Mutational analysis of an antibody Fv against a CesT family chaperone

The surface covered by the binder comprised a strand, the loop following it and neighboring helices, mixing charged side chains with a patch of leucines and phenylalanines. It belonged to the target, a CesT family type III secretion system chaperone from Alphaproteobacteria. Binding was never measured; all structures and outcomes were computed predictions.

Target: MFFDDLLARFGESLGMQDLCFDERDRCEFEFERLGHLQLEKKEDHLSVALSQTYDRFNPSMASKALAQSHFNSIFRYPVRAGLSKDERLVFFVQLDQSQADLSILEQVLDELSERFRQLAA

Starting Fv: VH: QVQLQQSGAELAKPGASVNLSCKASGYISFFDLIHWVKQRPGQGLEWIGYISPSDGYTSYNQQFKDKATLTADKSSSTAYMQLSRLTYEDSSVYYCARAIDLIGPGYPGMDVWGTGTTVTVSS VL: DVLMTQIPLSLPVSLGDQASISCRSSQNLVRYKGINFLEWYLQKPGQSPKLLIYKASDRFSGVPDRFSGSGSGTDFTLKISRVEAEDLGVYYCFQSAQYPYTFGSGTKLEIK

Modelled complex:
């Protein structure tokens, strides 16, 4: 319920009505600038994952991403980093039900996108 | 229900610069982009570029990169376009238009347009 | 740059006629999971452009069902099943599949 309401409100902010999670409890978005967003319900939390492709011939991006998540999280919610099998860098945050708020989701997305912008600099 | 309000007509001399504004009313989300489009009198439409007002990210048509500079003020929900080193070829109507940064699963395009700002370059 | 070629440039019709406008791109406009990044805009005299069709075939909210878009890849068509007076103006196709985004040259729909 809390995450379903959050997804519906998020969808409305993007001009979509009646957005809901699929059979795997996921909802996916592709953005022009931000990359691939996956929202996934897991038991009592929501996984918010933003991913972008990386140049596999520039391994410093992967190391830099892992270092950022490991050593230096000033952000209010813990940010984790990983690599997918599709050669994408992933930053993600887990939110519990008390954090099922559109303002918080937008703050998380802003932070995740900033991490990618810092890598490109 | 976003609406875009564009600044009034501009009259300028060759070589000058003008600054056009596009103020969004209603809700502007983190994902909104403001596009700029040129239309010369009696002619078609040319895409200039876009700006994300939330973080200032820009994308330019290379044809306009040395002509137009896009900026935004997040606190006032206003996008700006400065046209520099004006020539008679810059005399046009300039539109701003909103689109959402989303390319899937939905993609409604430039769904809200301003009314346009006429720029006239004459000596 | 992706070249967008519209045919015809001028389309005189009688009210009630079917109208058909062609748009061809120099490159494939599929960008995301089979979605064609091709839009149609109408600019009525003295007005700003308005979105009619996106994703090649989806009507924007409030657009009458006499407008239909079709095509894929590089060849696209806008059809108006029964032209009404408020449909007169200039129609533009637009691609957002590749930078820089580009418009077609326009097709003026006008009364014979």

Residues were numbered sequentially along each chain, not by an antibody convention. Initially, the third heavy-chain binding loop, CDR-H3, paired its backbone with target Glu30 and Glu32, CDR-H1 covered the hydrophobic patch, and CDR-H2 met target Arg33. Each variant was built on and compared with the template, the best design so far.

Predicted binding under heavy-chain I100A and light-chain Y99I was preserved, and the template was kept. Alanine only grazed target Leu14, where isoleucine had packed, and light-chain Ile99 lost the tyrosine's hydrogen bond and packing with target Glu32. Neither original contact appeared essential.

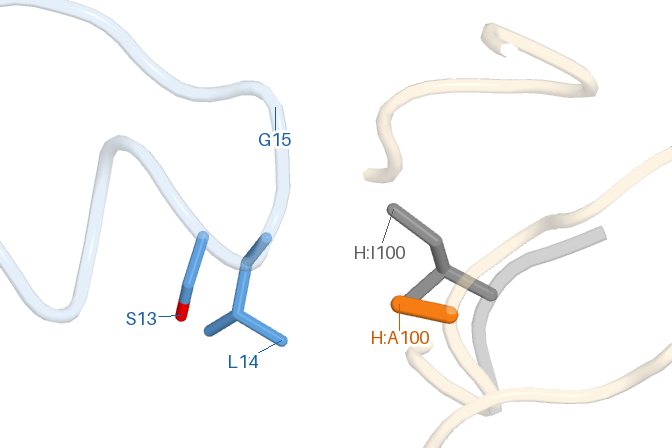
Heavy-chain I100A beside target Leu14, with the old side chain gray, the new one orange and target residues blue. Here and below, any dashes link polar atoms that lie close in one sampled model; the text goes by what most predictions agree on, which may be fewer bonds.

When heavy-chain S52T and light-chain R31L were modeled, the complex was destabilized. Threonine lacked the serine's hydrogen bond to target Arg33, and leucine could not replace the arginine's salt bridge to target Glu32. Heavy-chain Asp55 and Asp101 also lost salt bridges to target Arg117 and Arg33, respectively, so the cost may have been cumulative.

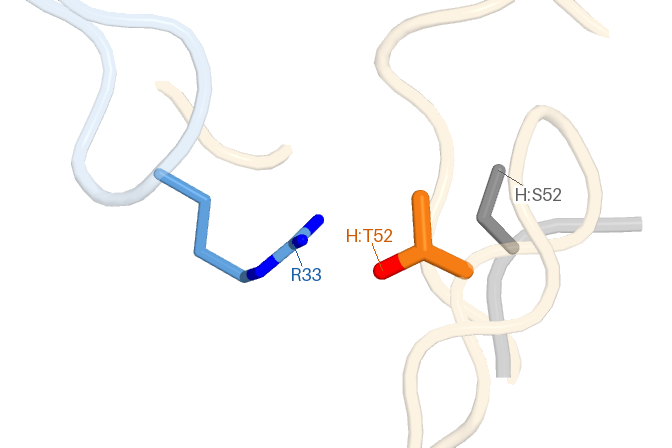
Heavy-chain S52T beside target Arg33.

The heavy-chain Y50I and I103L variant was predicted to bind more strongly than the template, and replaced it. Ile50 gave up a marginal contact, while Leu103, like isoleucine, lay along target residues 30 to 32 with a backbone hydrogen bond to Glu30. Several contacts disappeared elsewhere, leaving the gain unexplained.

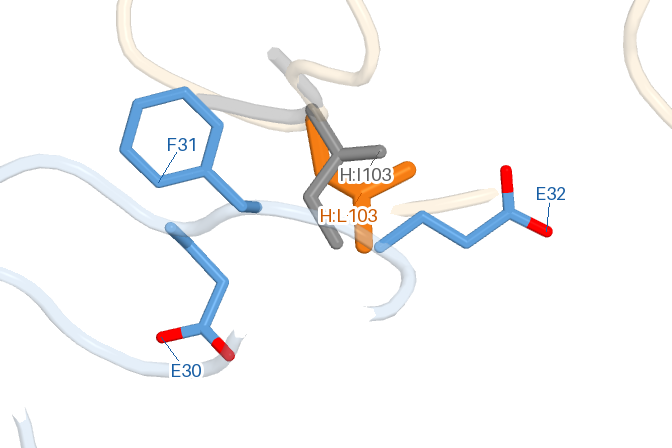
Heavy-chain I103L beside target Glu30, Phe31 and Glu32.

Heavy-chain S52F and D101E strengthened the computed interaction, and both were carried forward. Phe52 packed against target Glu32 and Arg33, where serine had only brushed the arginine. Glu101 kept the aspartate's hydrogen bonds to the target backbone and shifted its packing to target Phe31 and Leu34. Its charge no longer sat close to target Glu32, so the extra methylene may have eased repulsion, although neither mutation was tested alone.

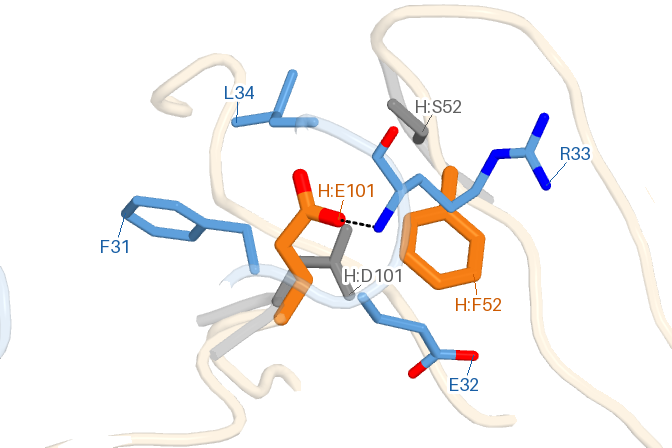
Heavy-chain D101E and S52F beside target Phe31 through Leu34.

Predicted binding under heavy-chain F52S and G104F with light-chain R31K was improved, making this variant the template. The restored Ser52 hydrogen-bonded to target Arg33. Phe104 retained the glycine's backbone bond to target Glu30 and added packing against that residue. Light-chain Lys31 lost the salt bridge to target Glu32, which was apparently dispensable here.

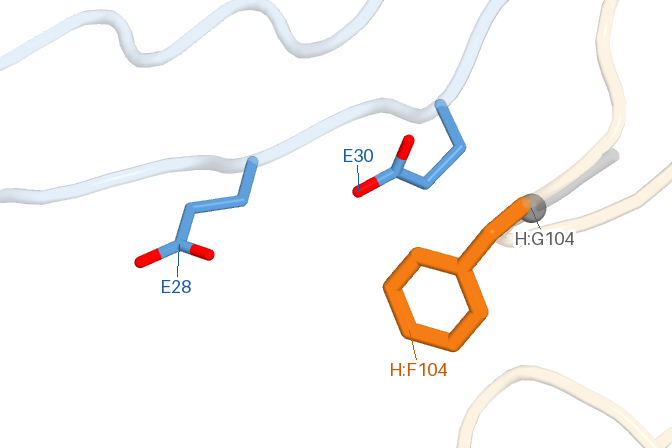
Heavy-chain G104F beside target Glu28 and Glu30.

When heavy-chain L33M and P105L were modeled, the complex was greatly destabilized. In the template, Leu33 had rested against target Glu32 and Pro105 against target Met16. The variant could not be placed reliably, so its contacts were unknown. Losing the rigid proline might have loosened CDR-H3.

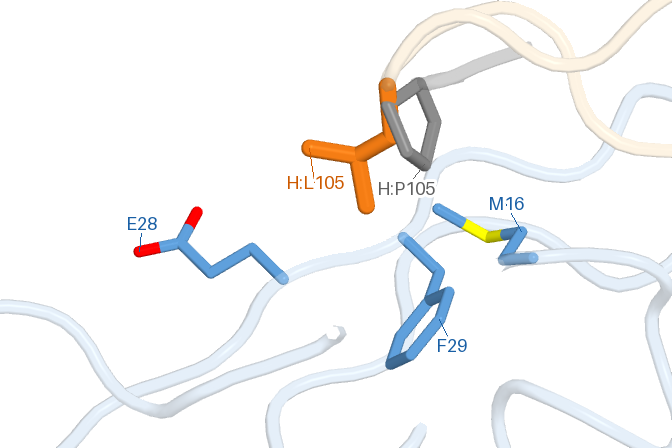
Heavy-chain P105L with target Met16, Glu28 and Phe29.

The heavy-chain F30W and L103F variant was a much weaker predicted binder than the template. Trp30 reached target Ser113 but lost a backbone hydrogen bond to target Arg33, and Phe103 lost the leucine's contact with target Phe31. Heavy-chain Phe31 also withdrew from target Leu34 and Leu109, suggesting that added bulk disturbed the fit against the hydrophobic patch.

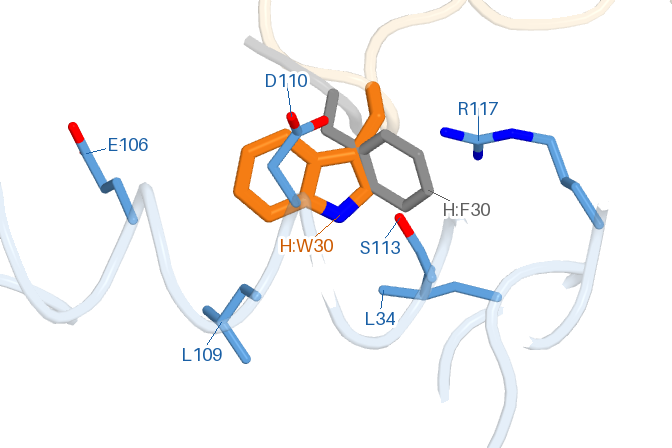
Heavy-chain F30W near target Leu34, Leu109, Asp110 and Ser113, with the old binder laid onto the new pose.

Heavy-chain I50L and L103N with light-chain Y99F left the computed interaction about the same, and were not adopted. Leu50 made no lasting contact. Asn103 kept the backbone bond to target Glu30 and traded some packing for a hydrogen bond to target Glu32. That bond, and a new one from heavy-chain Tyr57, may have offset the one lost with the light-chain tyrosine's hydroxyl.

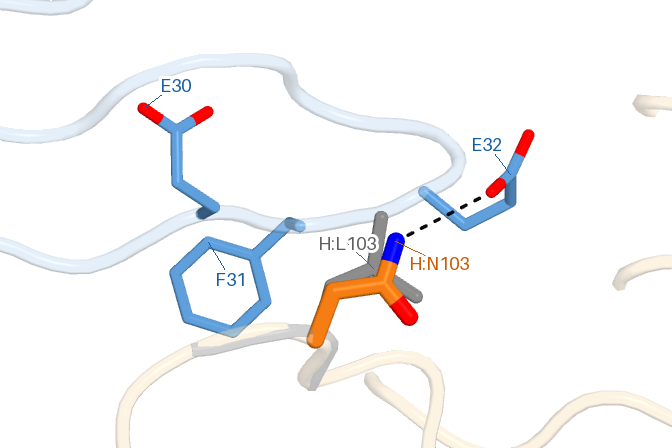
Heavy-chain L103N beside target Glu30, Phe31 and Glu32.

Predicted binding under heavy-chain L102T and L103I was impaired. Leu102 had nestled among target Leu14, Met16, Phe29 and Phe31, whereas the smaller, more polar threonine reached only Phe31. Lost hydrophobic packing was a plausible cause, although Ile103, despite unchanged contacts, also undid half of an earlier favorable pair.

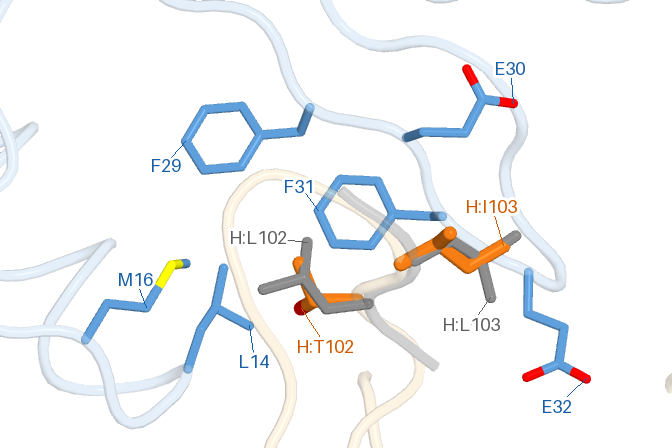
Heavy-chain L102T and L103I near target Leu14, Met16 and Phe29 through Glu32.

When heavy-chain L103W and P105V were modeled, the complex was severely destabilized. Leu103 had lined the target strand and Pro105 had touched target Met16, but no dependable arrangement emerged for their replacements. Both variants lacking this proline fared badly, hinting at a structural role, though the bulky tryptophan could also have been responsible.

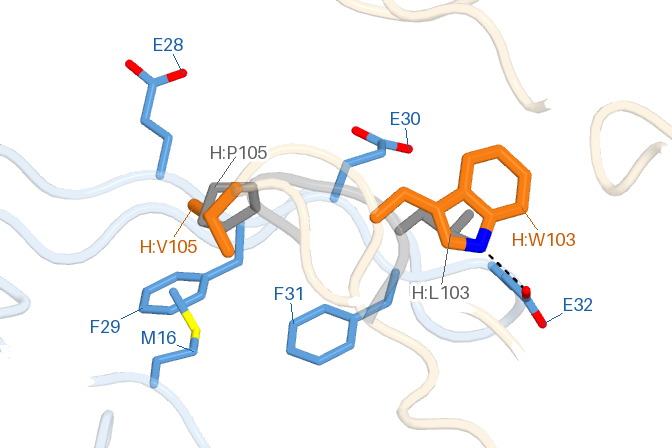
Heavy-chain L103W and P105V with target Met16 and Glu28 through Glu32.

The heavy-chain L103I and F104P variant was expected to bind far more weakly than the template. Both original residues had formed backbone hydrogen bonds with target Glu30. The variant's placement was uncertain, but proline lacks an amide hydrogen and restricts the backbone, so it may have disrupted that pairing.

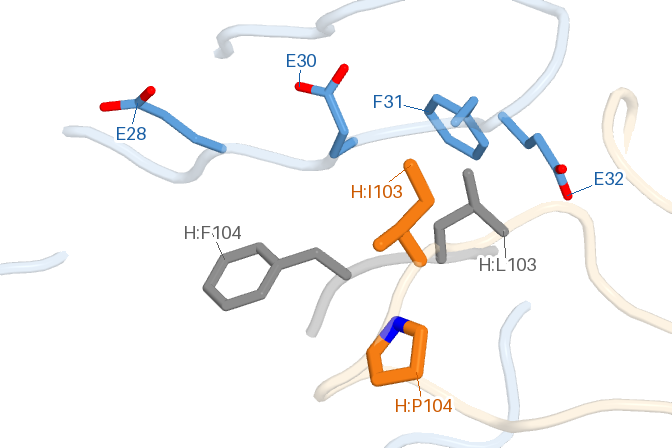
Heavy-chain L103I and F104P with target Glu28 and Glu30 through Glu32.

Heavy-chain D55F and Y57V with light-chain Y32F greatly weakened the computed interaction. Val57 still touched target Arg33, and light-chain Phe32 still touched target Glu30. Phe55, however, exchanged salt bridges with target Arg33 and Arg117 for packing against target Leu34 and Ser113, probably a poor substitute for charge pairing.

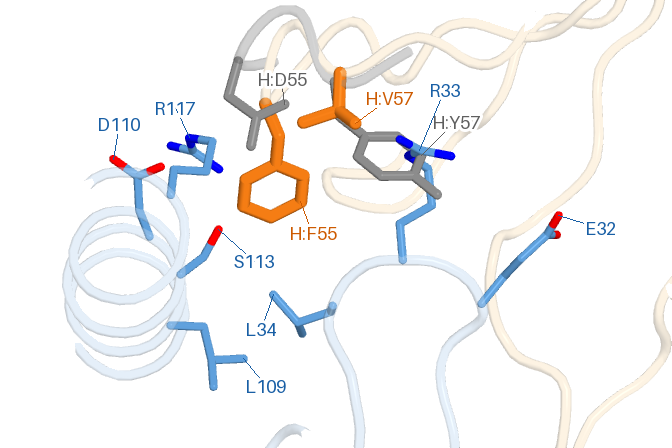
Heavy-chain D55F and Y57V near target Arg33, Leu34, Ser113 and Arg117.

Predicted binding under heavy-chain L33F and light-chain Y101T was sharply impaired. Phe33 lay against target Arg33 instead of Glu32, and threonine lost the light-chain tyrosine's hydrogen bond and packing with that glutamate. Heavy-chain Phe30, Ser52 and Asp55 each lost a contact with target Arg33, suggesting that the new ring crowded its surroundings.

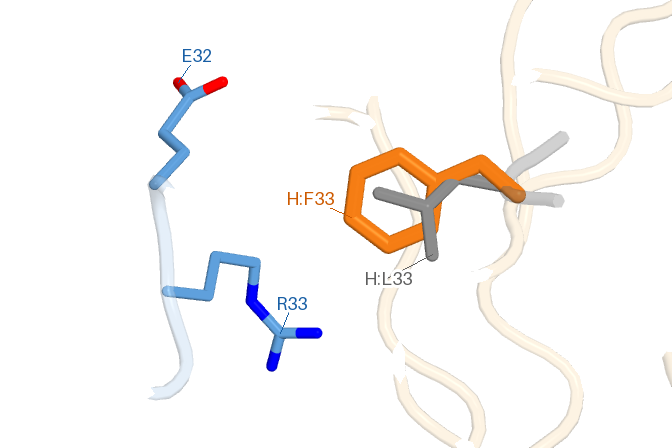
Heavy-chain L33F beside target Glu32 and Arg33.

When heavy-chain E101I and F104P were modeled, the complex was strongly destabilized, and the variant's position could not be trusted. Glu101 had bonded to the backbone of target residues 32 to 34 and formed a salt bridge with Arg33. Isoleucine offered no carboxylate for this network, and proline may again have upset pairing with target Glu30.

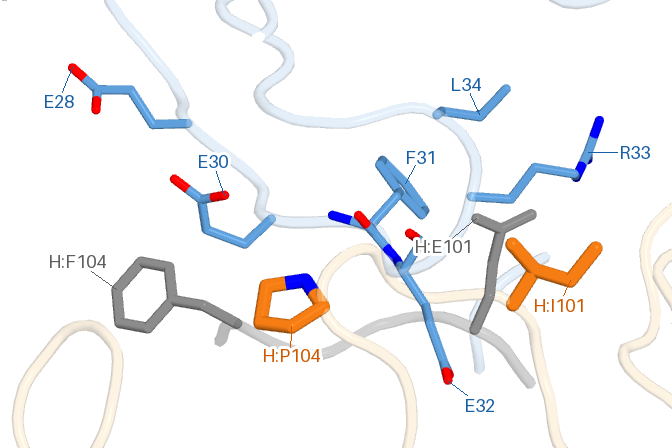
Heavy-chain E101I and F104P near target Glu30 through Leu34, with the variant laid onto the template's pose.

The heavy-chain F104L and light-chain Y32I variant was a far weaker predicted binder than the template. Both aromatic residues had packed against target Glu30. Leu104 kept that contact and its backbone bond, but light-chain Ile32 disengaged, and heavy-chain contacts with target Glu32 and Arg33 thinned. One or both rings may have helped seat the Fv.

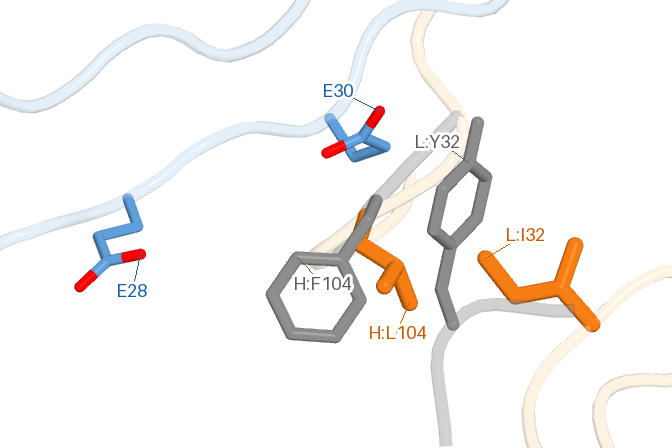
Heavy-chain F104L and light-chain Y32I beside target Glu28 and Glu30.

Heavy-chain I50V and Y57E severely weakened the modeled interaction. Position 50 lost only a glancing contact, whereas Glu57 scarcely reached target Arg33, against which tyrosine had packed. Losing the ring, or adding negative charge near target Glu32, could have contributed, but the contacts did not explain so large a loss.

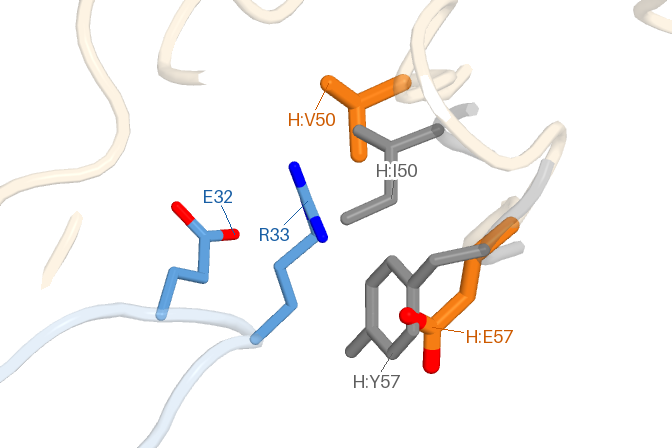
Heavy-chain Y57E and I50V beside target Glu32 and Arg33.

Predicted binding under heavy-chain S54Y and E101I with light-chain Y101N was greatly impaired. Tyr54, replacing a serine that had hardly met the target, hydrogen-bonded to target Asp110, Ser113 and Glu114. However, heavy-chain Ile101 lost the glutamate's polar network, and light-chain Asn101 lost the tyrosine's hold on target Glu32. The new bonds apparently could not compensate.

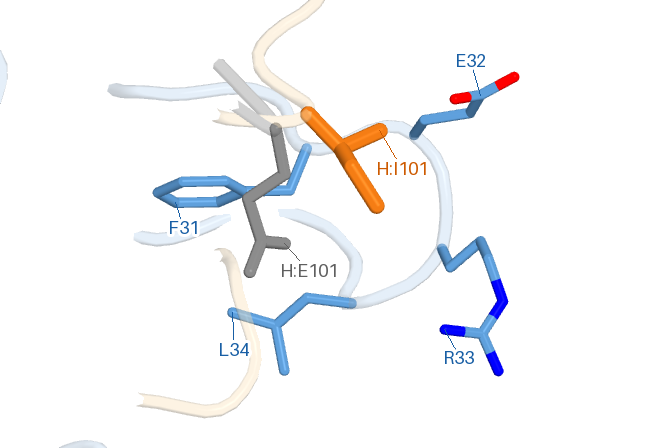
Heavy-chain E101I beside target Phe31 through Leu34.

The best design was therefore the fifth variant, carrying heavy-chain Y50I, D101E, I103L and G104F with light-chain R31K. Its interface was confidently modeled, and its predicted binding was far better than that of the starting Fv.

Final Fv: VH: QVQLQQSGAELAKPGASVNLSCKASGYISFFDLIHWVKQRPGQGLEWIGIISPSDGYTSYNQQFKDKATLTADKSSSTAYMQLSRLTYEDSSVYYCARAIELLFPGYPGMDVWGTGTTVTVSS VL: DVLMTQIPLSLPVSLGDQASISCRSSQNLVKYKGINFLEWYLQKPGQSPKLLIYKASDRFSGVPDRFSGSGSGTDFTLKISRVEAEDLGVYYCFQSAQYPYTFGSGTKLEIK

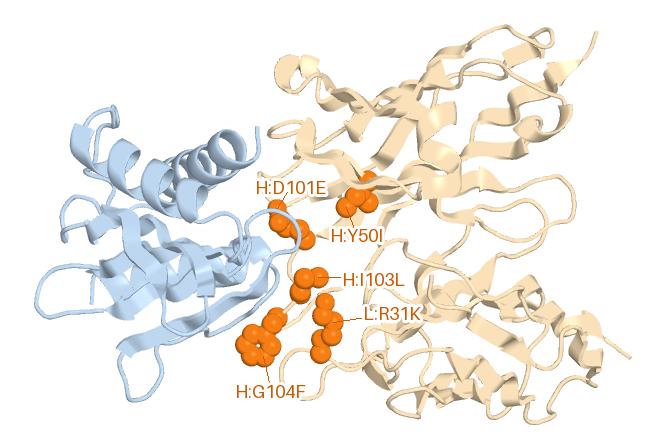
The final complex, with the target pale blue, the binder pale orange and side chains differing from the start as orange spheres.

Because mutations always came in groups, individual preferences remained inferences. The predictions favored a heavy chain whose residues 101, 103 and 104 paired with the backbone of target Glu32 and Glu30, with glutamate at 101, hydrophobic leucine at 102, a medium-sized residue such as leucine at 103, phenylalanine at 104 and proline at 105. They also favored heavy-chain Phe30 and Phe31 on the hydrophobic patch, acidic Asp55 between target Arg33 and Arg117, and Tyr57 against Arg33. Heavy-chain Leu33 and light-chain Tyr101 against target Glu32, with an aromatic light-chain residue 32 against target Glu30, completed the interface. The predictions argued against adding bulk at heavy-chain 30, 33 or 103, placing proline at 104, replacing it at 105, or removing the heavy-chain carboxylates at 55 and 101.